Designing a minibinder for primosomal replication protein N

The starting design is a helical minibinder of 91 residues that sits against strands and loops of its target, primosomal replication protein N from Alcaligenaceae. Every structure and outcome here is computed, and none comes from measurement.

Target sequence: MFVNQVQLQARLLEVKPLRHTPAGLPALDLVLQHQSEIIEASHPRMIELIIHARILGETAMVMSGVALGSEVRVKGFLAQARKNSGRVILHIQSVQFPSNAVAMVHSTV

Starting design: NEEQLPPAARRRAIRRRLRQRLKNAQQWLDYIGDEPMDDSQLFHFGEGLVLMRREMIRLVRLGVSESEAEFKEMKRRYEAFAARYIQDVAQ

Folding the sequences together gives this model.
Amino acid sequence: MFVNQVQLQARLLEVKPLRHTPAGLPALDLVLQHQSEIIEASHPRMIELIIHARILGETAMVMSGVALGSEVRVKGFLAQARKNSGRVILHIQSVQFPSNAVAMVHSTV
Amino acid sequence: NEEQLPPAARRRAIRRRLRQRLKNAQQWLDYIGDEPMDDSQLFHFGEGLVLMRREMIRLVRLGVSESEAEFKEMKRRYEAFAARYIQDVAQ
Repeated sequence: MFVNQVQLQARLLEVKPLRHTPAGLPALDLVLQHQSEIIEASHPRMIELIIHARILGETAMVMSGVALGSEVRVKGFLAQARKNSGRVILHIQSVQFPSNAVAMVHSTV
Repeated sequence: NEEQLPPAARRRAIRRRLRQRLKNAQQWLDYIGDEPMDDSQLFHFGEGLVLMRREMIRLVRLGVSESEAEFKEMKRRYEAFAARYIQDVAQ
């Protein structure tokens, strides 16, 4: 069984309206913007990443109220949107906020 | 506990929940548009269909006539959602 775990620090660039699955589960689509510097093959490289993400459940309700531009640390997994699609979605399982953030933090994982 | 309610109250609770599920399903598809649902969307939409079917069966078991106008309309909407699901799974 292979590992599929991603941790990313990013800012909320876009938050779509909160929706509910037909079963009533809260669902949220959002866009995260990440910037960092890394060393790749001994060369410093600036990284900019814009990635689509999805949250289900109570974390989606919490995140739907967070201001754009807010910094978050997310943990989750990557999956293709569809079989044979080049598009990847980050499925968020937990969110952490900086200590001075206004939004409440509900997840410890 | 819904199961401890009188039958009429149980029927009302089930109808309210079923109406909300149908509304959520429609809003879900309106958001997605004509593009096929992605794998995550299909999974959660399919789970919703199972629940809708179970709720309709429960209403009939609690004495709701299948010829009732509202029941017939809810069933029609469910069948349309199920057809869309099957279509998107095939793609």

Below, target residues are always identified as such, and all others belong to the binder. Arg21, Asn24 and Ala25 in the first helix, with Phe45 and Leu51 in the second, gather around the target's Pro22–Ala23 loop. Trp28 lies across target Arg19, His20, Thr21 and Ala27, while Tyr31 rests on target Arg19 and hydrogen-bonds to target Asp29. His44 meets target Thr21 and Leu56. Met37, Asp38 and Asp39 run alongside the target's Ala81–Arg82 loop, with salt bridges from Asp38 to target Arg54 and from Asp39 to target Arg82.

Each variant is made from, and compared with, the best design so far, called the baseline.

1. What does Ala25Val do to binding? Prediction: binding suffers greatly, and the baseline stays. Val25 touches target Pro22 as alanine did, but Phe45 and Arg21 no longer pack against that proline, although Arg21 gains a hydrogen bond to its backbone. The branched valine probably takes up room its neighbours need to close around the ring.

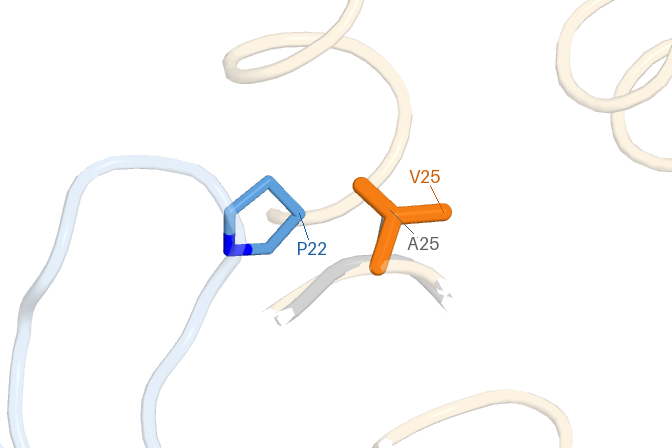
Ala25Val beside target Pro22, with the old side chain gray, the new one orange and target residues blue. These views use one predicted model apiece and draw its polar contacts as dashes; only those that persist from model to model count as bonds in the text.

2. Which binds more tightly, the baseline or a variant with Arg21Gln, Pro36Tyr, Asp38His and His44Ala? Prediction: the baseline, by a wide margin. The variant cannot be placed reliably on the target, so its contacts are unknown. It gives up the arginine at the target's Pro22–Ala23 loop, the charge facing target Arg54 and the ring against target Leu56, while enlarging a peripheral loop residue. No single substitution can be blamed.

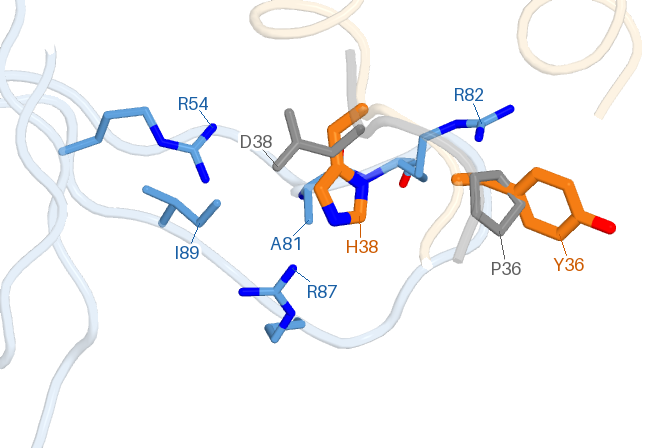
Asp38His and Pro36Tyr near target Arg54, Ala81 and Arg82, with the variant laid onto the earlier design's pose.

3. Is Pro36Val worth making? Prediction: probably, yes, as a gain in binding is expected. Both residues only graze target Arg82, so the contacts do not explain the result. Replacing proline frees the backbone, which may help this loop settle against the target. Val36 joins the baseline.

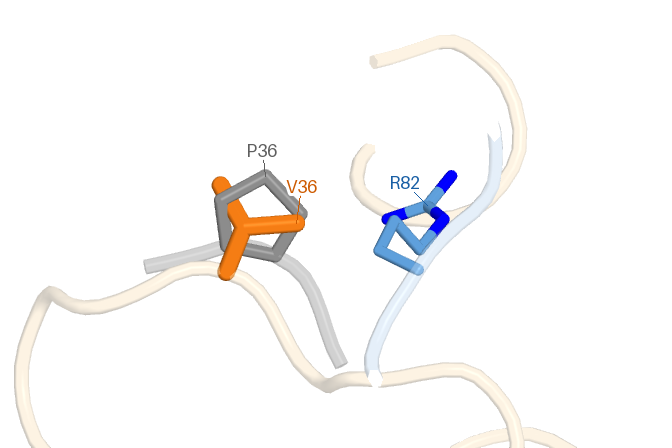
Pro36Val near target Arg82.

4. In brief, how does Asp39Glu affect binding? Prediction: it impairs it, and Asp39 stays. At the start of the second helix, glutamate keeps the backbone hydrogen bond with target Ala81 but loses both the packing and the salt bridge with target Arg82. The charge is unchanged, so the extra methylene probably carries the carboxylate out of position.

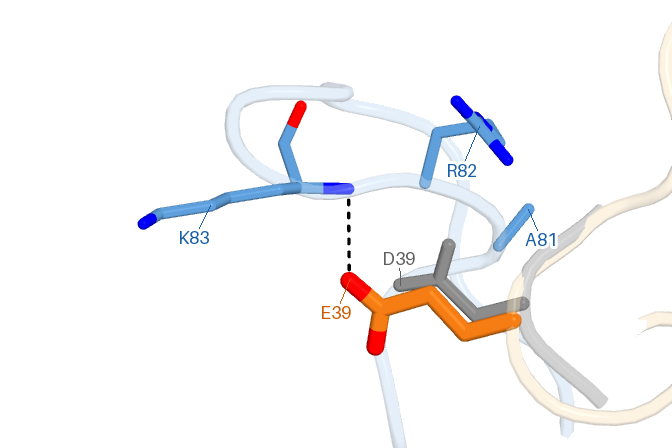
Asp39Glu beside target Ala81, Arg82 and Lys83.

5. Would a variant with Tyr31Trp and Met37Leu be preferred for engaging the target? Prediction: no, the baseline binds better. Tyr31 packs against target Lys16 and Arg19 and hydrogen-bonds to target Asp29. Tryptophan still touches the latter two, but loses the lysine contact and the hydrogen bond. Leu37 preserves the backbone bond to target Arg82. The visible losses are at position 31, though leucine may also contribute.

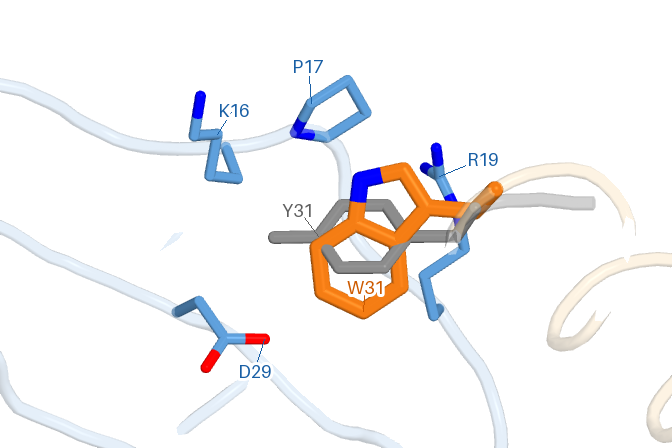
Tyr31Trp among target Lys16, Arg19 and Asp29.

6. Should Tyr31Val be expected to keep, gain or lose binding? Prediction: it is likely to lose binding, so the baseline is unchanged. Valine retains only the contact with target Arg19. With no hydroxyl and a shorter reach, it apparently cannot replace what tyrosine offers target Asp29 and Lys16 in this setting.

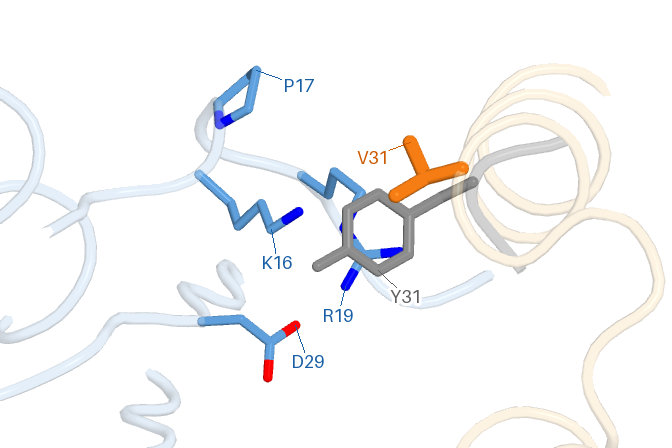
Tyr31Val among target Lys16, Arg19 and Asp29.

7. What effect does His44Tyr have on binding? Prediction: binding improves. From the second helix, tyrosine keeps histidine's contacts with target Thr21 and Leu56 and also reaches target Leu25. The larger ring probably covers this mostly nonpolar patch of strands more fully. Tyr44 is carried forward.

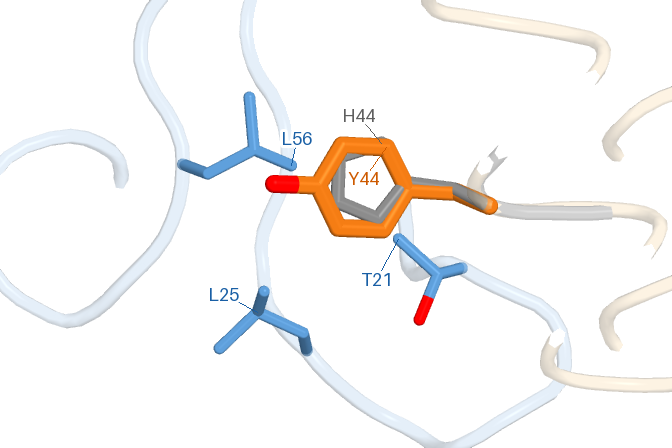
His44Tyr against target Thr21, Leu25 and Leu56.

8. Does the baseline or a variant with Ala25Leu, Tyr31Leu, Asp39Leu and Gln91Met hold the target more tightly? Prediction: the baseline does, by far. No dependable bound arrangement emerges. Leucines add bulk beside target Pro22 and remove the polar groups that met target Asp29 and Arg82, while the terminal Gln91 had little contact to lose. Earlier variants make all three leucines plausible culprits, but their effects cannot be separated.

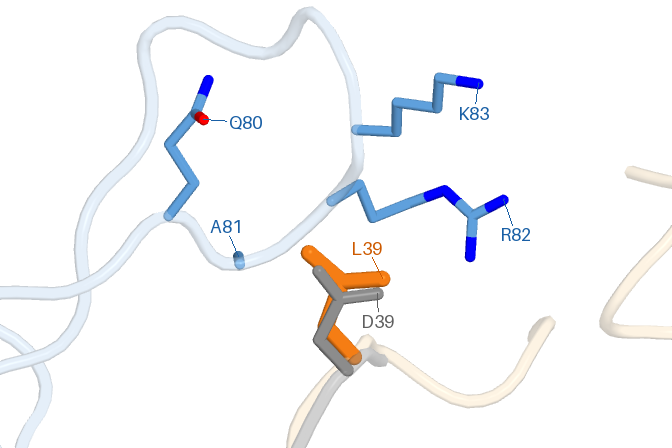
Asp39Leu beside target Ala81, Arg82 and Lys83.

9. Are Asp39Thr, Leu42Met, Phe45Ile and Asp88Tyr worth making together? Prediction: probably not, since binding falls steeply, and the baseline stands. The variant's position on the target is uncertain. Before the change, Asp39 paired with target Arg82, Leu42 brushed it, Asp88 bonded to it through the backbone, and Phe45 lay against target Pro22. Disturbing both regions at once may be more than the interface tolerates.

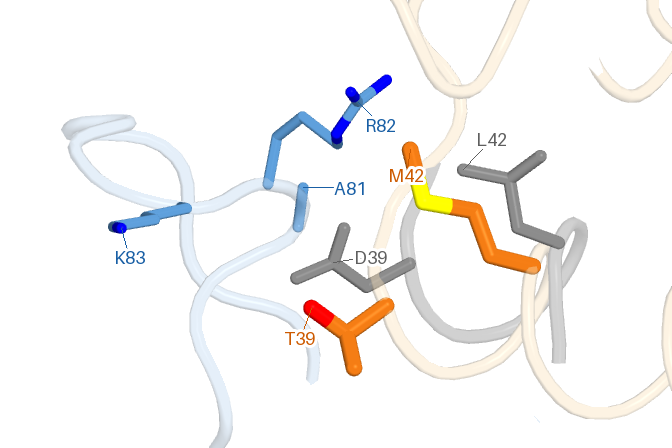
Asp39Thr and Leu42Met near target Ala81, Arg82 and Lys83, with the variant laid onto the earlier design's pose.

10. What, in short, does Asp38Ser mean for binding? Prediction: it impairs it severely, and the baseline is kept. Serine still touches target Ala81 from the binder's loop, but the salt bridge with target Arg54 disappears. In this design, a neutral hydroxyl seems a poor substitute for the carboxylate that balances that arginine.

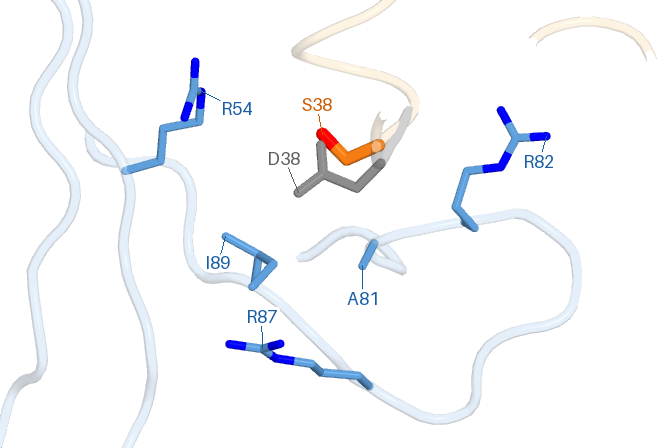
Asp38Ser near target Arg54, Ala81 and Arg82.

11. Would Ile32Val engage the target better than the baseline? Prediction: no, neither binds better. Neither side chain makes lasting contact with the target from this spot in the first helix, so trimming a methyl group has little apparent consequence. Ile32 remains.

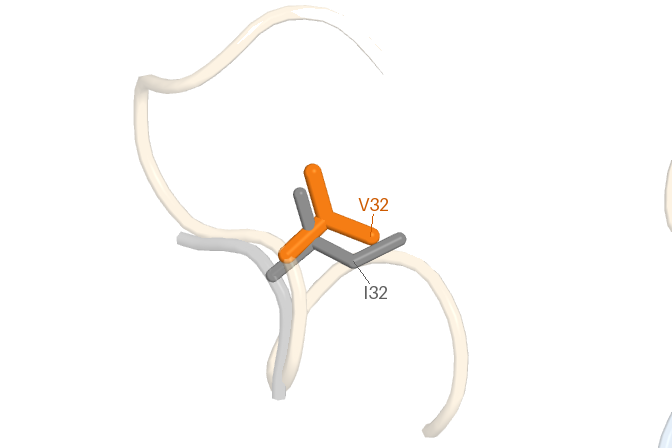
Ile32Val, with no target residue close enough to draw.

12. Is Ile57Glu likely to keep, gain or lose binding? Prediction: it is likely to keep it. Exchanging a hydrophobic residue for a charged one is chemically drastic, but this position in the second helix is off the interface before and after. The substitution is not adopted.

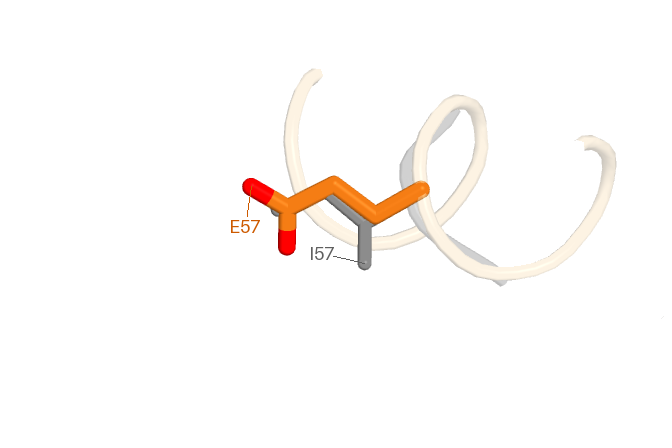
Ile57Glu, with no target residue close enough to draw.

13. How does binding respond to Leu42Phe? Prediction: binding suffers, so Leu42 stays. Leucine only skims target Arg82, and phenylalanine has no persistent target contact. So faint a contact hardly explains the loss. The rigid ring may instead disturb nearby interface residues in the second helix.

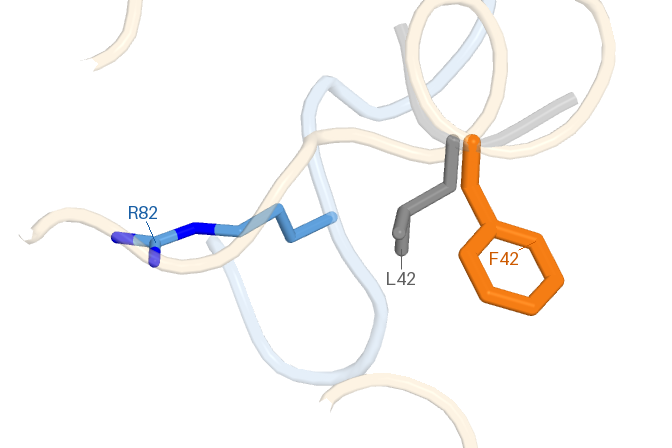
Leu42Phe near target Arg82.

14. Which binds more tightly, the Tyr85Phe variant or the baseline? Prediction: neither, as they look equivalent. The substitution removes a hydroxyl in the third helix, where neither ring steadily touches the target. The baseline keeps Tyr85.

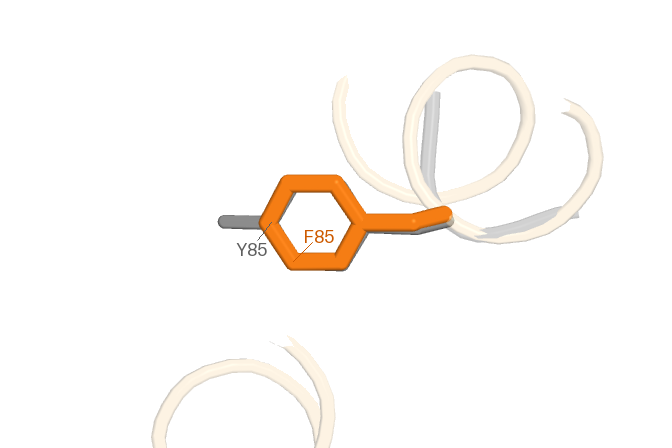
Tyr85Phe, with no target residue close enough to draw.

15. Would Tyr44Gln be worthwhile? Prediction: probably not, for binding is expected to fall. Like the original histidine, glutamine touches target Thr21 and Leu56 but misses target Leu25. Elsewhere, Asp38 gains contact with target Arg82 and Ser40 loses contact with target Arg54. The comparison supports the idea that this patch suits a large aromatic ring, and Tyr44 is retained.

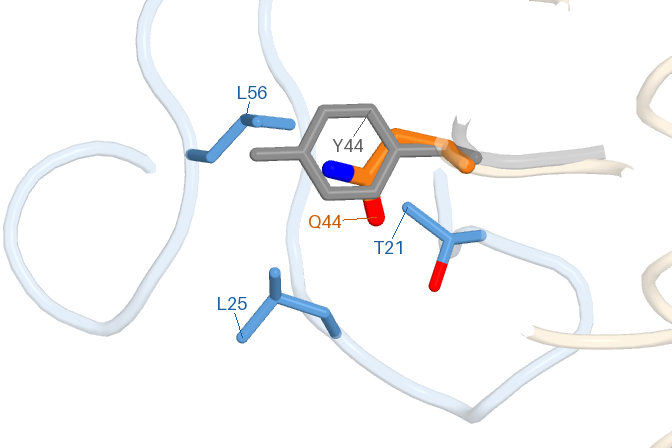
Tyr44Gln against target Thr21, Leu25 and Leu56.

16. Briefly, what do Gln26Ser, Tyr31Val, Asp38Ser and Gln41Glu together do to binding? Prediction: they improve it, and all four enter the baseline. Gln41 hardly touched target Arg54, whereas Glu41 forms salt bridges with target Arg54 and Arg82. Ser38 gives up the bridge to target Arg54 and rests on target Arg82. Val31 loses target Lys16 and Asp29, keeps target Arg19 and gains a backbone bond to target Arg82. Position 26 stays off the interface.

The surroundings shift too. Arg21 engages target Ala23 and Asn24 meets target His20, while Met37 and Asp39 lose their backbone bonds to the target's Ala81–Arg82 loop and Ser40 leaves target Arg54. Tyr31Val and Asp38Ser were each predicted to weaken binding alone, so context matters. Glu41 may compensate by supplying the missing negative charge, but no variant tests it separately.

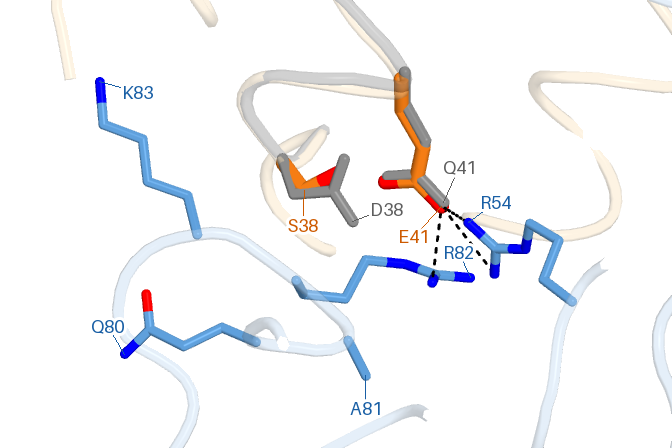
Asp38Ser and Gln41Glu near target Arg54 and Arg82, with the old binder laid onto the new pose.

17. Is the Ser65Ala variant preferable for engaging the target? Prediction: no, it and the baseline bind about equally. This loop position has no regular contact with the target, with or without its hydroxyl. Ser65 stays.

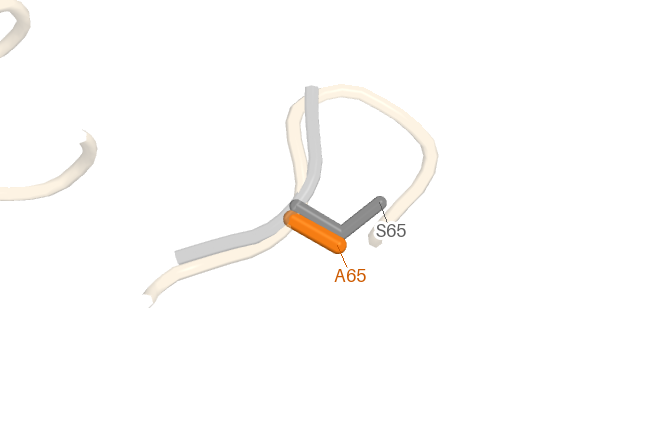
Ser65Ala, with no target residue close enough to draw.

18. Would Arg21Met, Val31Tyr, Ile32Tyr and Met37Trp together keep, gain or lose binding? Prediction: they are likely to lose a great deal, and the baseline holds. Met21 still touches target Pro22 but loses arginine's packing and hydrogen bond with target Ala23. Tyr31 meets target Arg19 without recovering its earlier bond to target Asp29, and valine's backbone bond to target Arg82 is gone. Position 32, which in this baseline rests on target Arg82, switches to packing and hydrogen bonding with target Arg19. Trp37 only brushes the target.

Asn24 also leaves target His20, Glu35 loses a salt bridge with target Arg87, and Val36 loses a backbone bond with target Lys83. The added rings may displace the binder's loop, though the cause cannot be assigned to one substitution.

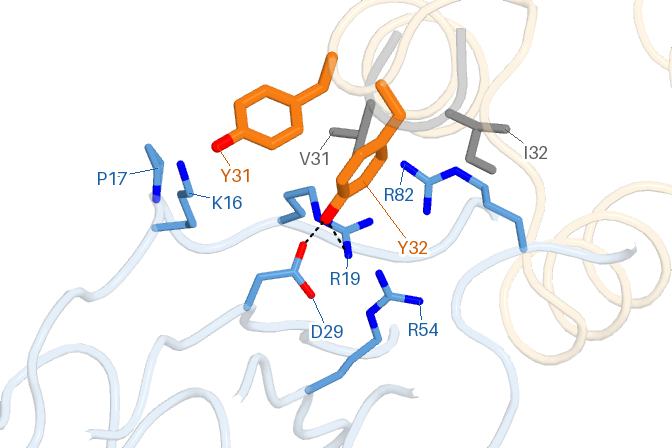
Val31Tyr and Ile32Tyr near target Arg19, Asp29 and Arg82.

19. What is the effect of Ser38Asp with Glu66Arg? Prediction: binding improves, and both are carried forward. Ser38 rested on target Arg82, whereas Asp38 restores the salt bridge with target Arg54 and packs against target Ala81. Met37 and Asp39 regain their backbone bonds to that target loop, and Asp39 again packs on target Arg82. In exchange, Arg21 releases target Ala23 and Asn24 leaves target His20. Loop position 66 makes no sustained target contact either way. Aspartate is the likelier cause, in keeping with variant 10, but Arg66 may contribute indirectly.

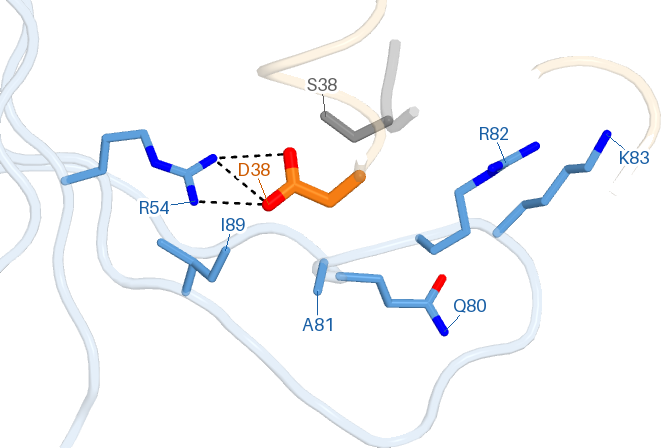
Ser38Asp near target Arg54, Ala81 and Arg82.

That variant is the best design overall. It is predicted to bind far better than the starting design, with a confidently modelled interface, and differs from it by Gln26Ser, Tyr31Val, Pro36Val, Gln41Glu, His44Tyr and Glu66Arg.

Final design: NEEQLPPAARRRAIRRRLRQRLKNASQWLDVIGDEVMDDSELFYFGEGLVLMRREMIRLVRLGVSRSEAEFKEMKRRYEAFAARYIQDVAQ

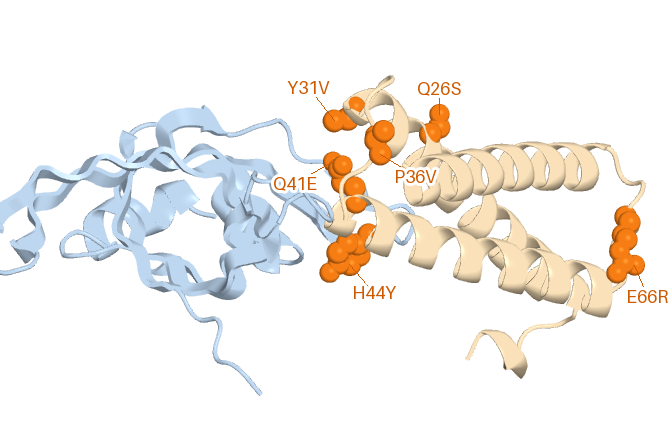
The whole final complex, with the target pale blue, the binder pale orange and side chains that differ from the start as orange spheres.

What does this target want from a binder? The predictions favor a close fit around its Pro22–Ala23 loop, with a small alanine at position 25 among Arg21, Asn24, Phe45 and Leu51. They favor tyrosine over histidine or glutamine at 44, covering target Thr21, Leu25 and Leu56. Trp28 spans the neighbouring strands in both the starting and final designs, although no variant tests it.

The predictions also favor well-placed acids facing the target's arginines: Asp38 for target Arg54, the short Asp39 for target Arg82, and Glu41, which in the final model pairs with target Arg19 and Arg54. Backbone hydrogen bonds from Met37, Asp39, Asp88 and Val89 hold the target's Ala81–Arg82 loop, and valine is preferred to proline at 36. Position 31 depends on context, with tyrosine preferred early and valine accepted alongside other substitutions.

The changes to avoid, according to these predictions, are added bulk at 25, phenylalanine at 42, a longer acid at 39, and removing the charge at 38 without another acid nearby. The single substitutions tried away from the interface, at 32, 57, 65 and 85, offer no predicted gain.